# Shaping a nanobody against a Dyella fimbrial protein

The starting design is a 122-residue nanobody set against a type 1 fimbrial protein from Dyella. All structures and binding effects here are computed rather than measured, and may be mistaken.

Target sequence: MGTHMNSEMTGPDTFTSATGFSISLNDCPAGMDSIQYQIDPVTSVVNSANSVVALDGSSTATGVGIQLLDNKGTAALPLSTPITFHGYNQNVGGNYSIPLKARYYQTGDRVGAGKANTSVTFTMAYD

Starting nanobody: QVQLVESGGGSVQAGGSLRLSCAASGSISSFNMVGWYRQAPGKQRELVAAIFALGGTNYADFVKGRFTISRDNAKNTVYLQMNSLKPEDTAVYYCKAISSRVPIGGDIPDYWGQGTQVTVSS

Folding the sequences together gives this model.
Amino acid sequence: MGTHMNSEMTGPDTFTSATGFSISLNDCPAGMDSIQYQIDPVTSVVNSANSVVALDGSSTATGVGIQLLDNKGTAALPLSTPITFHGYNQNVGGNYSIPLKARYYQTGDRVGAGKANTSVTFTMAYD
Amino acid sequence: QVQLVESGGGSVQAGGSLRLSCAASGSISSFNMVGWYRQAPGKQRELVAAIFALGGTNYADFVKGRFTISRDNAKNTVYLQMNSLKPEDTAVYYCKAISSRVPIGGDIPDYWGQGTQVTVSS
């Protein structure tokens, strides 16, 4: 995600346009009933209902967090809980991509512009 | 910054065994996947075996039970035990790891080792 801050965030609980990203699943085995994944924040959760996480320690922006979203950009991505990946073909396994979206989310009364980055822990589980 | 160092390659006669090691500079529990790939001259790099963070393994069809991937978290090392080696197993073997840490807006980091040569003579 690039810096995309000032014209779209007009007060607390406002946000920028969502930007797509994806998580690659490589060389998955065939024959599992399902693949699940879990996203855990590395930083604190600023707004749990909306899946907004704090920026990392390298960031200089203020009053803003990063909201994690599903691939349509309409629902908050559940954190710290398993999510079923529906694109898995158990007959062949192989390579997949989990499409997701994220956006800057205003958490304070004012946004201070700057570098705004975070990361998450991604964990796979097989059933 | 993660570094992967392969070792254990060499020359063996057909039917022989080798054990490859992939030592990581960080904790291997911080990777979603560690895999062994191979590349013979003029061929594309292909998966041999992969082991995943929460368990589970994936083996290429040509392995047919001859190779076993395993890990030792205490030594931050993933192994490939290669038995019943055939001349067609001759290749450079590479270790690959995929991080569990995903920077938002960036690419998932993956890491490759330098490769270790395996030569199987008939």
């Amino acid at each position: 995600m690039g810096t995309h801050m000032n014209s779209e965030m007009t007060g607390p609980d406002t946000f920028t346009s969502a930007t797509g990203f994806s998580i690659s699943l490589n060389d998955c085995p065939a024959g599992m009933d399902s693949i699940q994944y879990q996203i855990d924040p590395v930083t604190s959760v600023v707004n749990s209902a909306n899946s907004v996480v704090a920026l990392d320690g390298s960031s200089t922006a203020t009053g803003v967090g990063i909201q994690l979203l599903d691939n349509k950009g309409t629902a908050a991505l559940p954190l710290s809980t398993p999510i079923t990946f529906h694109g898995y073909n158990q007959n062949v396994g192989g390579n997949y991509s989990i499409p997701l979206k994220a956006r800057y989310y205003q958490t304070g009364d004012r946004v201070g512009a700057g570098k705004a980055n975070t990361s998450v822990t991604f964990t796979m589980a097989y059933d | 910054q993660v570094q992967l160092v392969e070792s254990g390659g060499g020359s063996v006669q057909a039917g022989g065994s080798l054990r490859l090691s992939c030592a990581a500079s960080g904790s291997i529990s911080s990777f979603n996947m560690v895999g062994w790939y191979r590349q013979a001259p003029g061929k594309q790099r292909e998966l041999v075996a992969a082991i995943f963070a929460l368990g589970g393994t994936n083996y290429a069809d040509f392995v047919k039970g001859r190779f076993t991937i395993s890990r030792d978290n205490a030594k931050n090392t993933v192994y490939l035990q290669m038995n019943s080696l055939k001349p067609e197993d001759t290749a450079v073997y590479y270790c690959k790891a995929i991080s569990s840490r995903v920077p938002i807006g960036g690419d998932i980091p993956d890491y490759w080792g330098q490769g270790t040569q395996v030569t199987v003579s008939s």

Numbering runs sequentially along each chain, with no antibody scheme. The binder's CDR3 loop lies along a target strand, its Ser100, Val102 and Ile104 forming backbone hydrogen bonds with target Phe122, Val120 and Thr118. CDR2 rests against target Pro29 and Tyr126, while the binder's framework Tyr37 hydrogen-bonds to target Asp27. Every swap below is in the binder.

## 1. F52Y/G56R

In CDR2, Phe52 rests on target Pro29 and Tyr126, while Gly56 makes no lasting contact. Is the F52Y/G56R variant predicted to bind worse than the starting design?

Result: No, it is predicted to be far better, and becomes the running best. Tyr52 keeps the ring contacts and adds a hydrogen bond to the backbone of target Asp27, presumably through its hydroxyl. Arg56 reaches target Met32. Either addition could explain the gain.

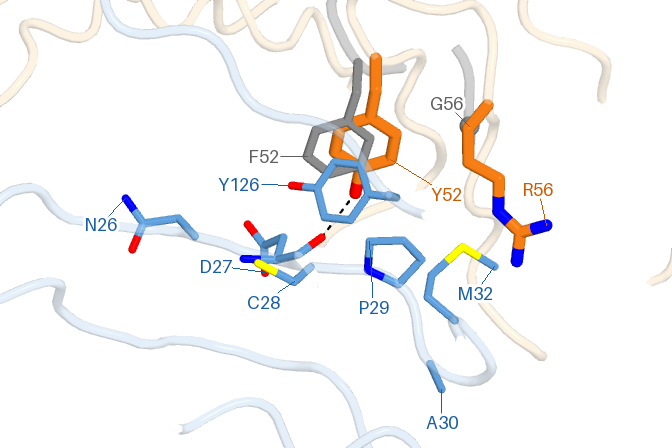
F52Y/G56R, with old side chains in gray, new ones in orange and target residues, including Asp27, Pro29, Met32 and Tyr126, in blue. These views use one predicted model apiece and draw its polar contacts as dashes; only those that persist from model to model count as bonds in the text.

## 2. V34M/I98V

Val34 in CDR1 has no steady target contact, and Ile98 in CDR3 only grazes target Asn26. Is predicted binding preserved in the V34M/I98V variant?

Result: Yes, essentially preserved in the model, and the swaps are not kept. Neither new residue engages the target, so probably little was at stake.

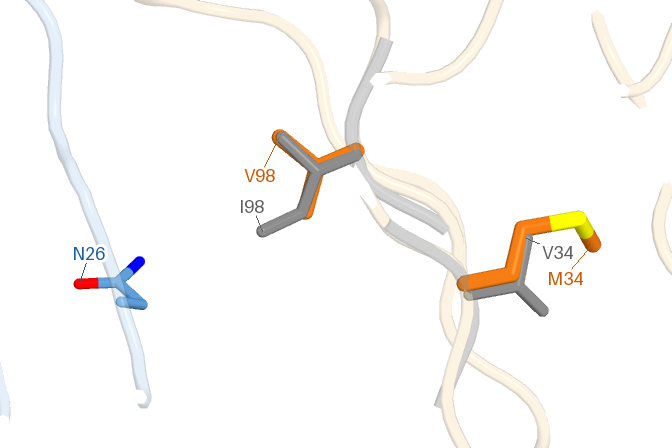
V34M/I98V, shown with target Asn26.

## 3. G106S/D110S

In CDR3, Gly106 brushes target Phe21 and Ser22, and Asp110 has no regular target partner. Does the G106S/D110S variant hold on more tightly in the model?

Result: Seemingly yes; predicted binding improves, and both swaps join the running best. The serines leave local contacts unchanged, while binder Leu47 and Asn58 lose their contacts with target Asp27. The contacts do not explain this gain.

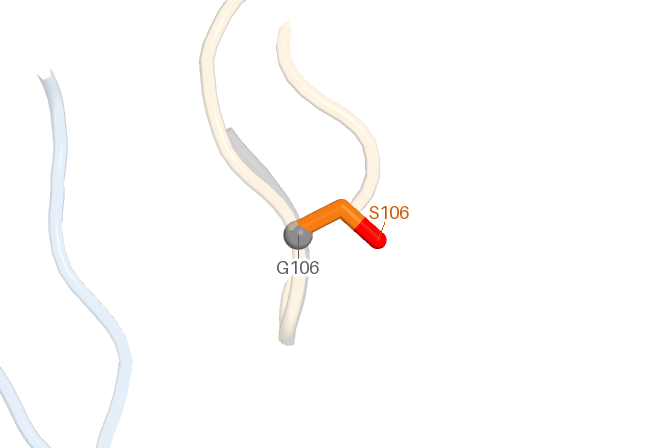
G106S, with no target residue near enough to be drawn.

## 4. S100E/G105F

In CDR3, Ser100 pairs with the backbone of target Phe122, and Gly105 skims target Phe21. Is the S100E/G105F variant predicted to bind worse than the running best?

Result: No, it is computed to be about equivalent, and is set aside. Glu100 keeps the backbone bond and meets target Thr121, while Phe105 reaches target Thr19, Ala102 and Tyr104. Binder Leu47 and Asn58 regain target Asp27, but binder Asn32 loses its hydrogen bond to target Met124. The added contact brings no net benefit.

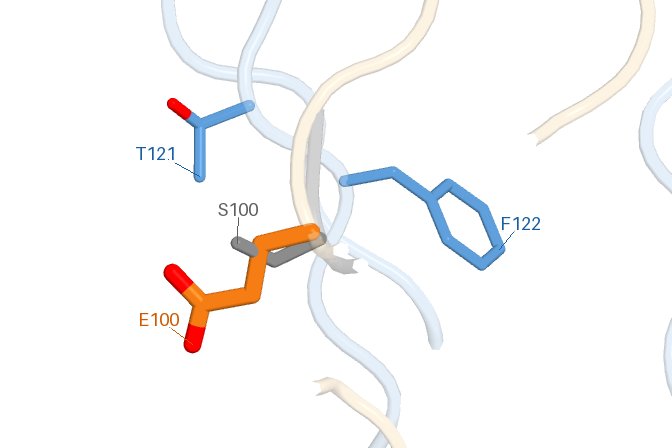
S100E beside target Thr121 and Phe122.

## 5. R101T/D107H

CDR3's Arg101 lies against target Val42 and Ser119. In the running best, Asp107 touches target Ile23 and hydrogen-bonds to both the backbone and side chain of target Ser24. Is predicted binding preserved in the R101T/D107H variant?

Result: No, modelled binding is reduced, and the swaps are dropped. Thr101 only grazes the target, His107 disengages, and binder Ile108 leaves target Ile23 and Phe122. Both the shorter reach of threonine and the missing carboxylate could contribute.

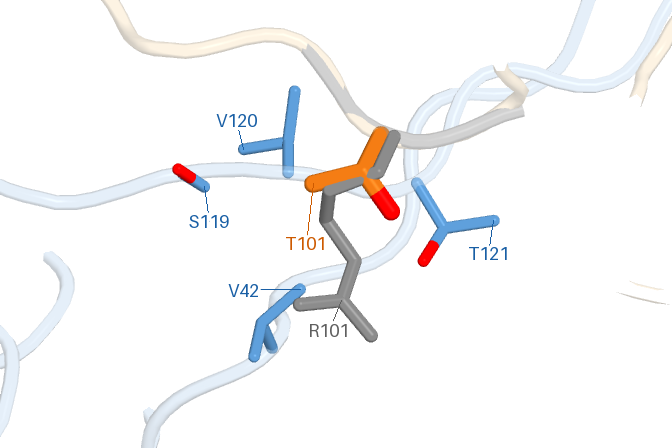
R101T with target Val42, Ser119, Val120 and Thr121.

## 6. Y52L/G105L

CDR2's Tyr52 bonds to target Asp27 and rests on target Pro29 and Tyr126; CDR3's Gly105 skims target Phe21. Is the Y52L/G105L variant expected to hold on more tightly?

Result: Seemingly not; its predicted grip loosens greatly, and it is discarded. No reliable binding arrangement emerges. Losing tyrosine's ring and hydroxyl is a plausible cause, but Leu105 may share the blame.

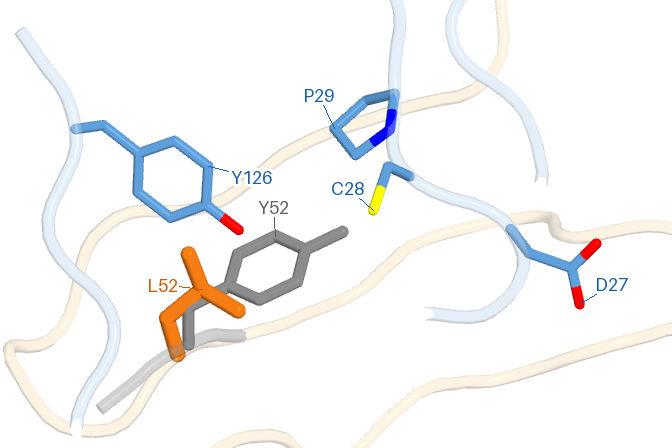
Y52L with target Asp27, Cys28, Pro29 and Tyr126.

## 7. Y52F/R56G

Alongside Tyr52 and its bond to target Asp27, Arg56 now lies against target Met32 and Tyr126. Is the Y52F/R56G variant, which restores the original CDR2, predicted to bind worse than the running best?

Result: Yes, it is predicted to be far worse, so Tyr52 and Arg56 stay. Phe52 touches target Met124 and Tyr126 but lacks the hydrogen bond, and Gly56 makes no steady contact. This supports the value of the pair without separating its members.

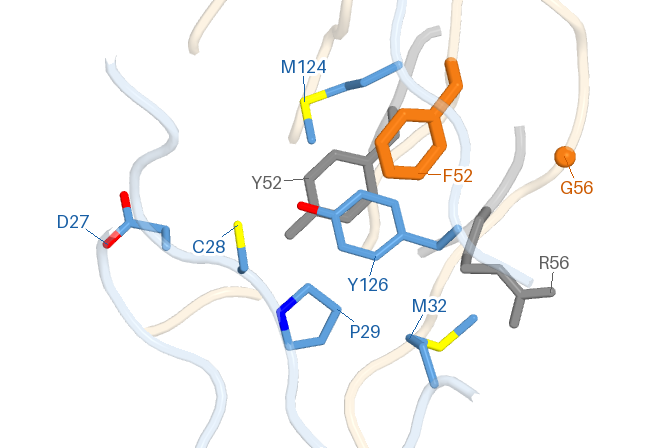
Y52F/R56G with target Asp27, Pro29, Met32, Met124 and Tyr126.

## 8. P103S/D107N

In CDR3, Pro103 lightly touches target Thr118 and Ser119, while Asp107 bonds to target Ser24. Is predicted binding preserved in the P103S/D107N variant?

Result: No, computed binding is reduced, and neither swap is kept. Ser103 gains a hydrogen bond to target Ser119, but Asn107 merely brushes target Ser22, and binder Val102 slips off target Ile23 and Phe122. The amide may be a poor substitute for a carboxylate here, or the loop may miss proline's stiffness.

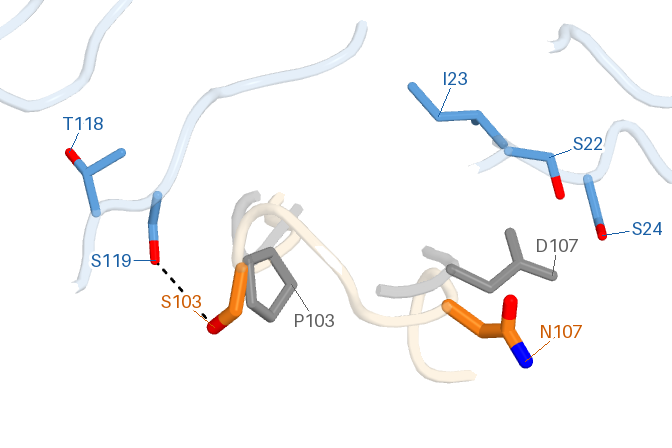
P103S/D107N with target Ser22, Ile23, Ser24, Thr118 and Ser119.

## 9. R56M/V102M

CDR2's Arg56 contacts target Met32 and Tyr126, and CDR3's Val102 sits against target Ile23 and Phe122. Does the R56M/V102M variant hold on more tightly in the model?

Result: Seemingly not; its predicted grip stays similar, and the running best stands. Both methionines keep the earlier contacts, and Met56 adds target Pro29. Position 56 may therefore depend more on side-chain length than on charge.

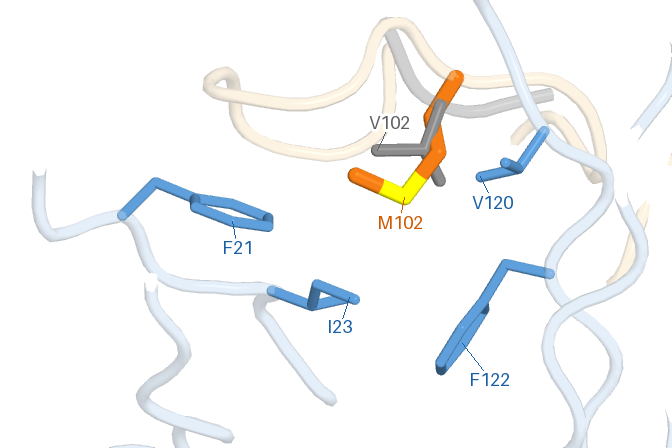
V102M among target Phe21, Ile23, Val120 and Phe122.

## 10. I104K/D107E

In CDR3, Ile104 nestles among target Phe21, Leu68, Thr118 and Val120, while Asp107 bonds to target Ser24. Is the I104K/D107E variant predicted to bind worse than the running best?

Result: Yes, it is modelled as far worse, and is rejected. It cannot be placed on the target with confidence. Lysine would bring a charge into a largely hydrophobic patch, and glutamate may be too long for aspartate's hydrogen bonds.

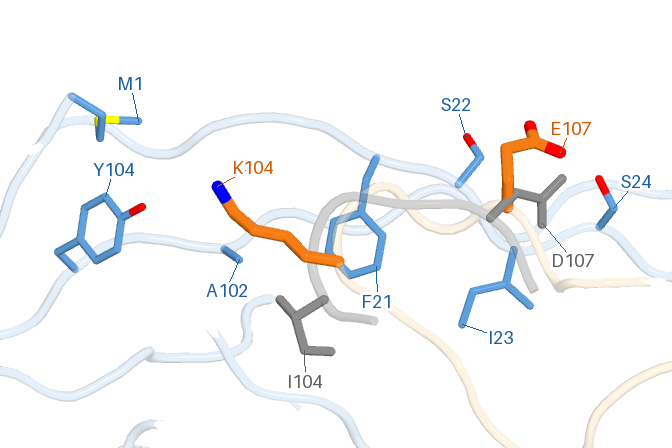
I104K/D107E laid onto the earlier design's pose, with target residues including Phe21, Ser22, Ile23 and Ser24.

## 11. L54P/I104P

CDR2's Leu54 touches target Ala125. CDR3's Ile104, besides its hydrophobic contacts, pairs with the backbone of target Thr118. Is predicted binding preserved in the L54P/I104P variant?

Result: No, modelled binding is sharply reduced, and both swaps are dropped. Pro54 loses contact. Pro104 still occupies the hydrophobic patch, but the backbone bond disappears, and binder Arg101 and Val102 lose some packing. Proline has no amide hydrogen to donate, so it probably disrupts the strand pairing, though either swap could be costly.

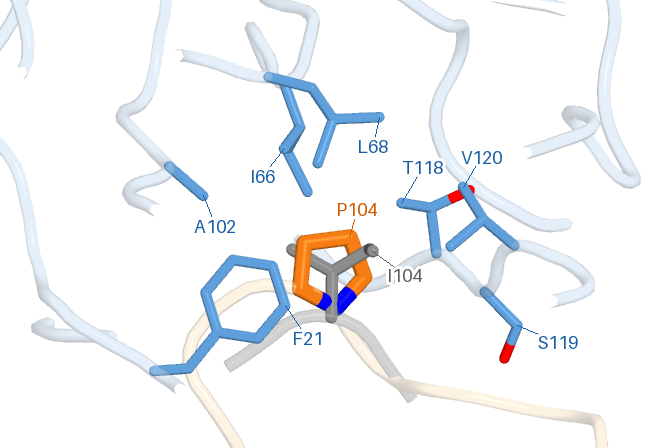
I104P with target residues including Phe21, Ile66, Leu68, Thr118 and Val120.

## 12. Y52F/N58S

In CDR2, Tyr52 bonds to the backbone of target Asp27, and Asn58 leans on target Pro29. Is the Y52F/N58S variant expected to hold on more tightly?

Result: Seemingly not; its predicted grip loosens, and it is not adopted. Both positions keep their packing, leaving the lost hydrogen bond from Tyr52 as the likeliest cause.

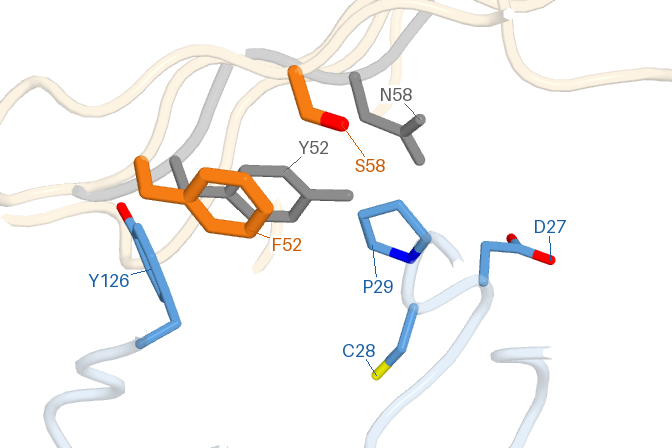
Y52F/N58S with target Asp27, Cys28, Pro29 and Tyr126.

## 13. Y52F/V102I

Tyr52 links CDR2 to target Asp27, while CDR3's Val102 pairs with target Val120 and touches target Ile23 and Phe122. Is the Y52F/V102I variant predicted to bind worse than the running best?

Result: Yes, it is computed to be worse, and is set aside. Ile102 keeps valine's contacts, while Phe52 again lacks the hydrogen bond. Other contacts shift too, but the recurring loss points to tyrosine's hydroxyl.

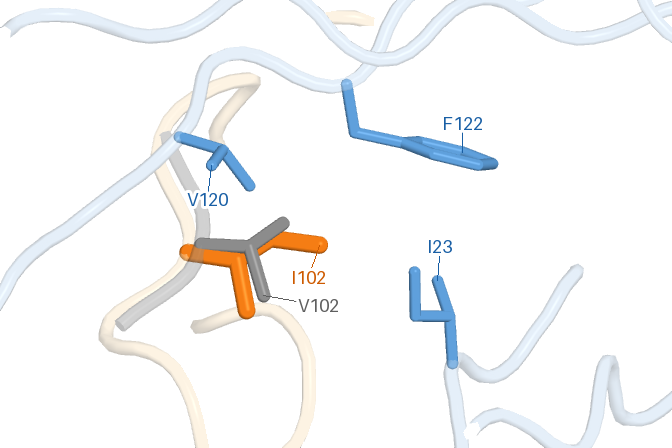
V102I with target Ile23, Val120 and Phe122.

## 14. P103T/G105I

CDR3's Pro103 grazes target Thr118 and Ser119, and Gly105 grazes target Phe21. Is predicted binding preserved in the P103T/G105I variant?

Result: No, modelled binding is greatly reduced, and the swaps are discarded. There is no dependable bound structure to inspect. Proline restricts a backbone and glycine permits unusual turns, so the original residues may help shape the loop around binder Ile104.

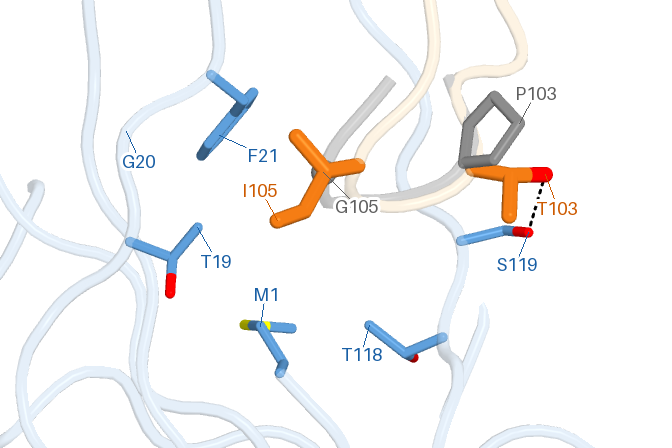
P103T/G105I with target residues including Thr19, Phe21, Thr118 and Ser119.

## 15. P103T/G105L

The same lightly touching pair, Pro103 by target Ser119 and Gly105 by target Phe21, now becomes threonine and leucine. Does the P103T/G105L variant hold on more tightly in the model?

Result: Seemingly not; its predicted grip loosens greatly, and the running best stands. Thr103 bonds to target Ser119, and Leu105 meets target Met1, Thr19 and Phe21. However, binder Val102 and Asp107 leave target Ile23, and binder Asn32 loses its bond to target Met124, suggesting a shifted fit. Bulk at position 105 is an incomplete explanation, since phenylalanine was tolerated alongside S100E.

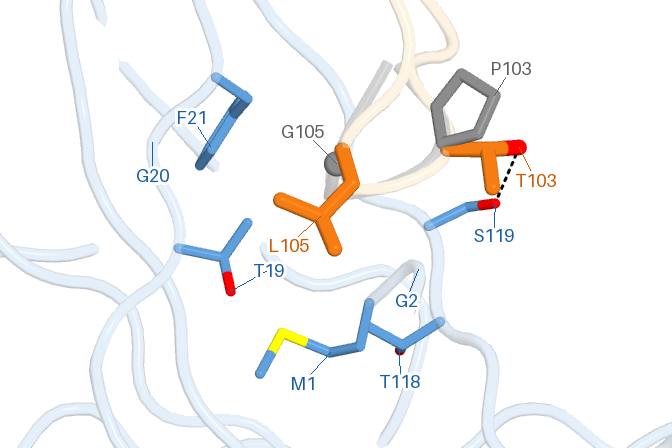
P103T/G105L with target residues including Met1, Thr19, Phe21 and Ser119.

## What this target wants

The best design overall is variant 3, which carries F52Y/G56R/G106S/D110S and is predicted to bind far better than the start, with a confidently modelled interface.

Final sequence: QVQLVESGGGSVQAGGSLRLSCAASGSISSFNMVGWYRQAPGKQRELVAAIYALGRTNYADFVKGRFTISRDNAKNTVYLQMNSLKPEDTAVYYCKAISSRVPIGSDIPSYWGQGTQVTVSS

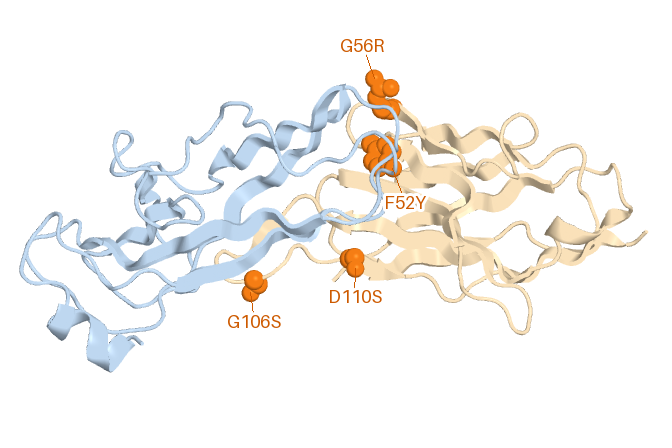
The whole final complex, with the target pale blue, the binder pale orange and side chains that differ from the start as orange spheres.

Because the swaps came in pairs, the roles of single residues are inferences. The predictions favor a CDR3 whose backbone pairs with the target at binder positions 100, 102 and 104. Position 102 suits a hydrophobic side chain such as valine or methionine, 104 an isoleucine against target Phe21, Leu68 and Val120, and 107 an aspartate facing target Ser24.

In CDR2, they favor tyrosine at 52, its ring on target Pro29 and Tyr126 and its hydroxyl toward the backbone of target Asp27. A long side chain at 56, arginine or methionine, reaches target Met32. Ser106 and Ser110 help together for unclear reasons, and the hydrogen-bonding binder residues Asn32 and Tyr37 remain untested.

The predictions argue against removing the hydroxyl of binder Tyr52, replacing Pro103 or Asp107, or putting lysine or proline at 104. New contacts appear to be worth little when they disturb the fit the loop already has.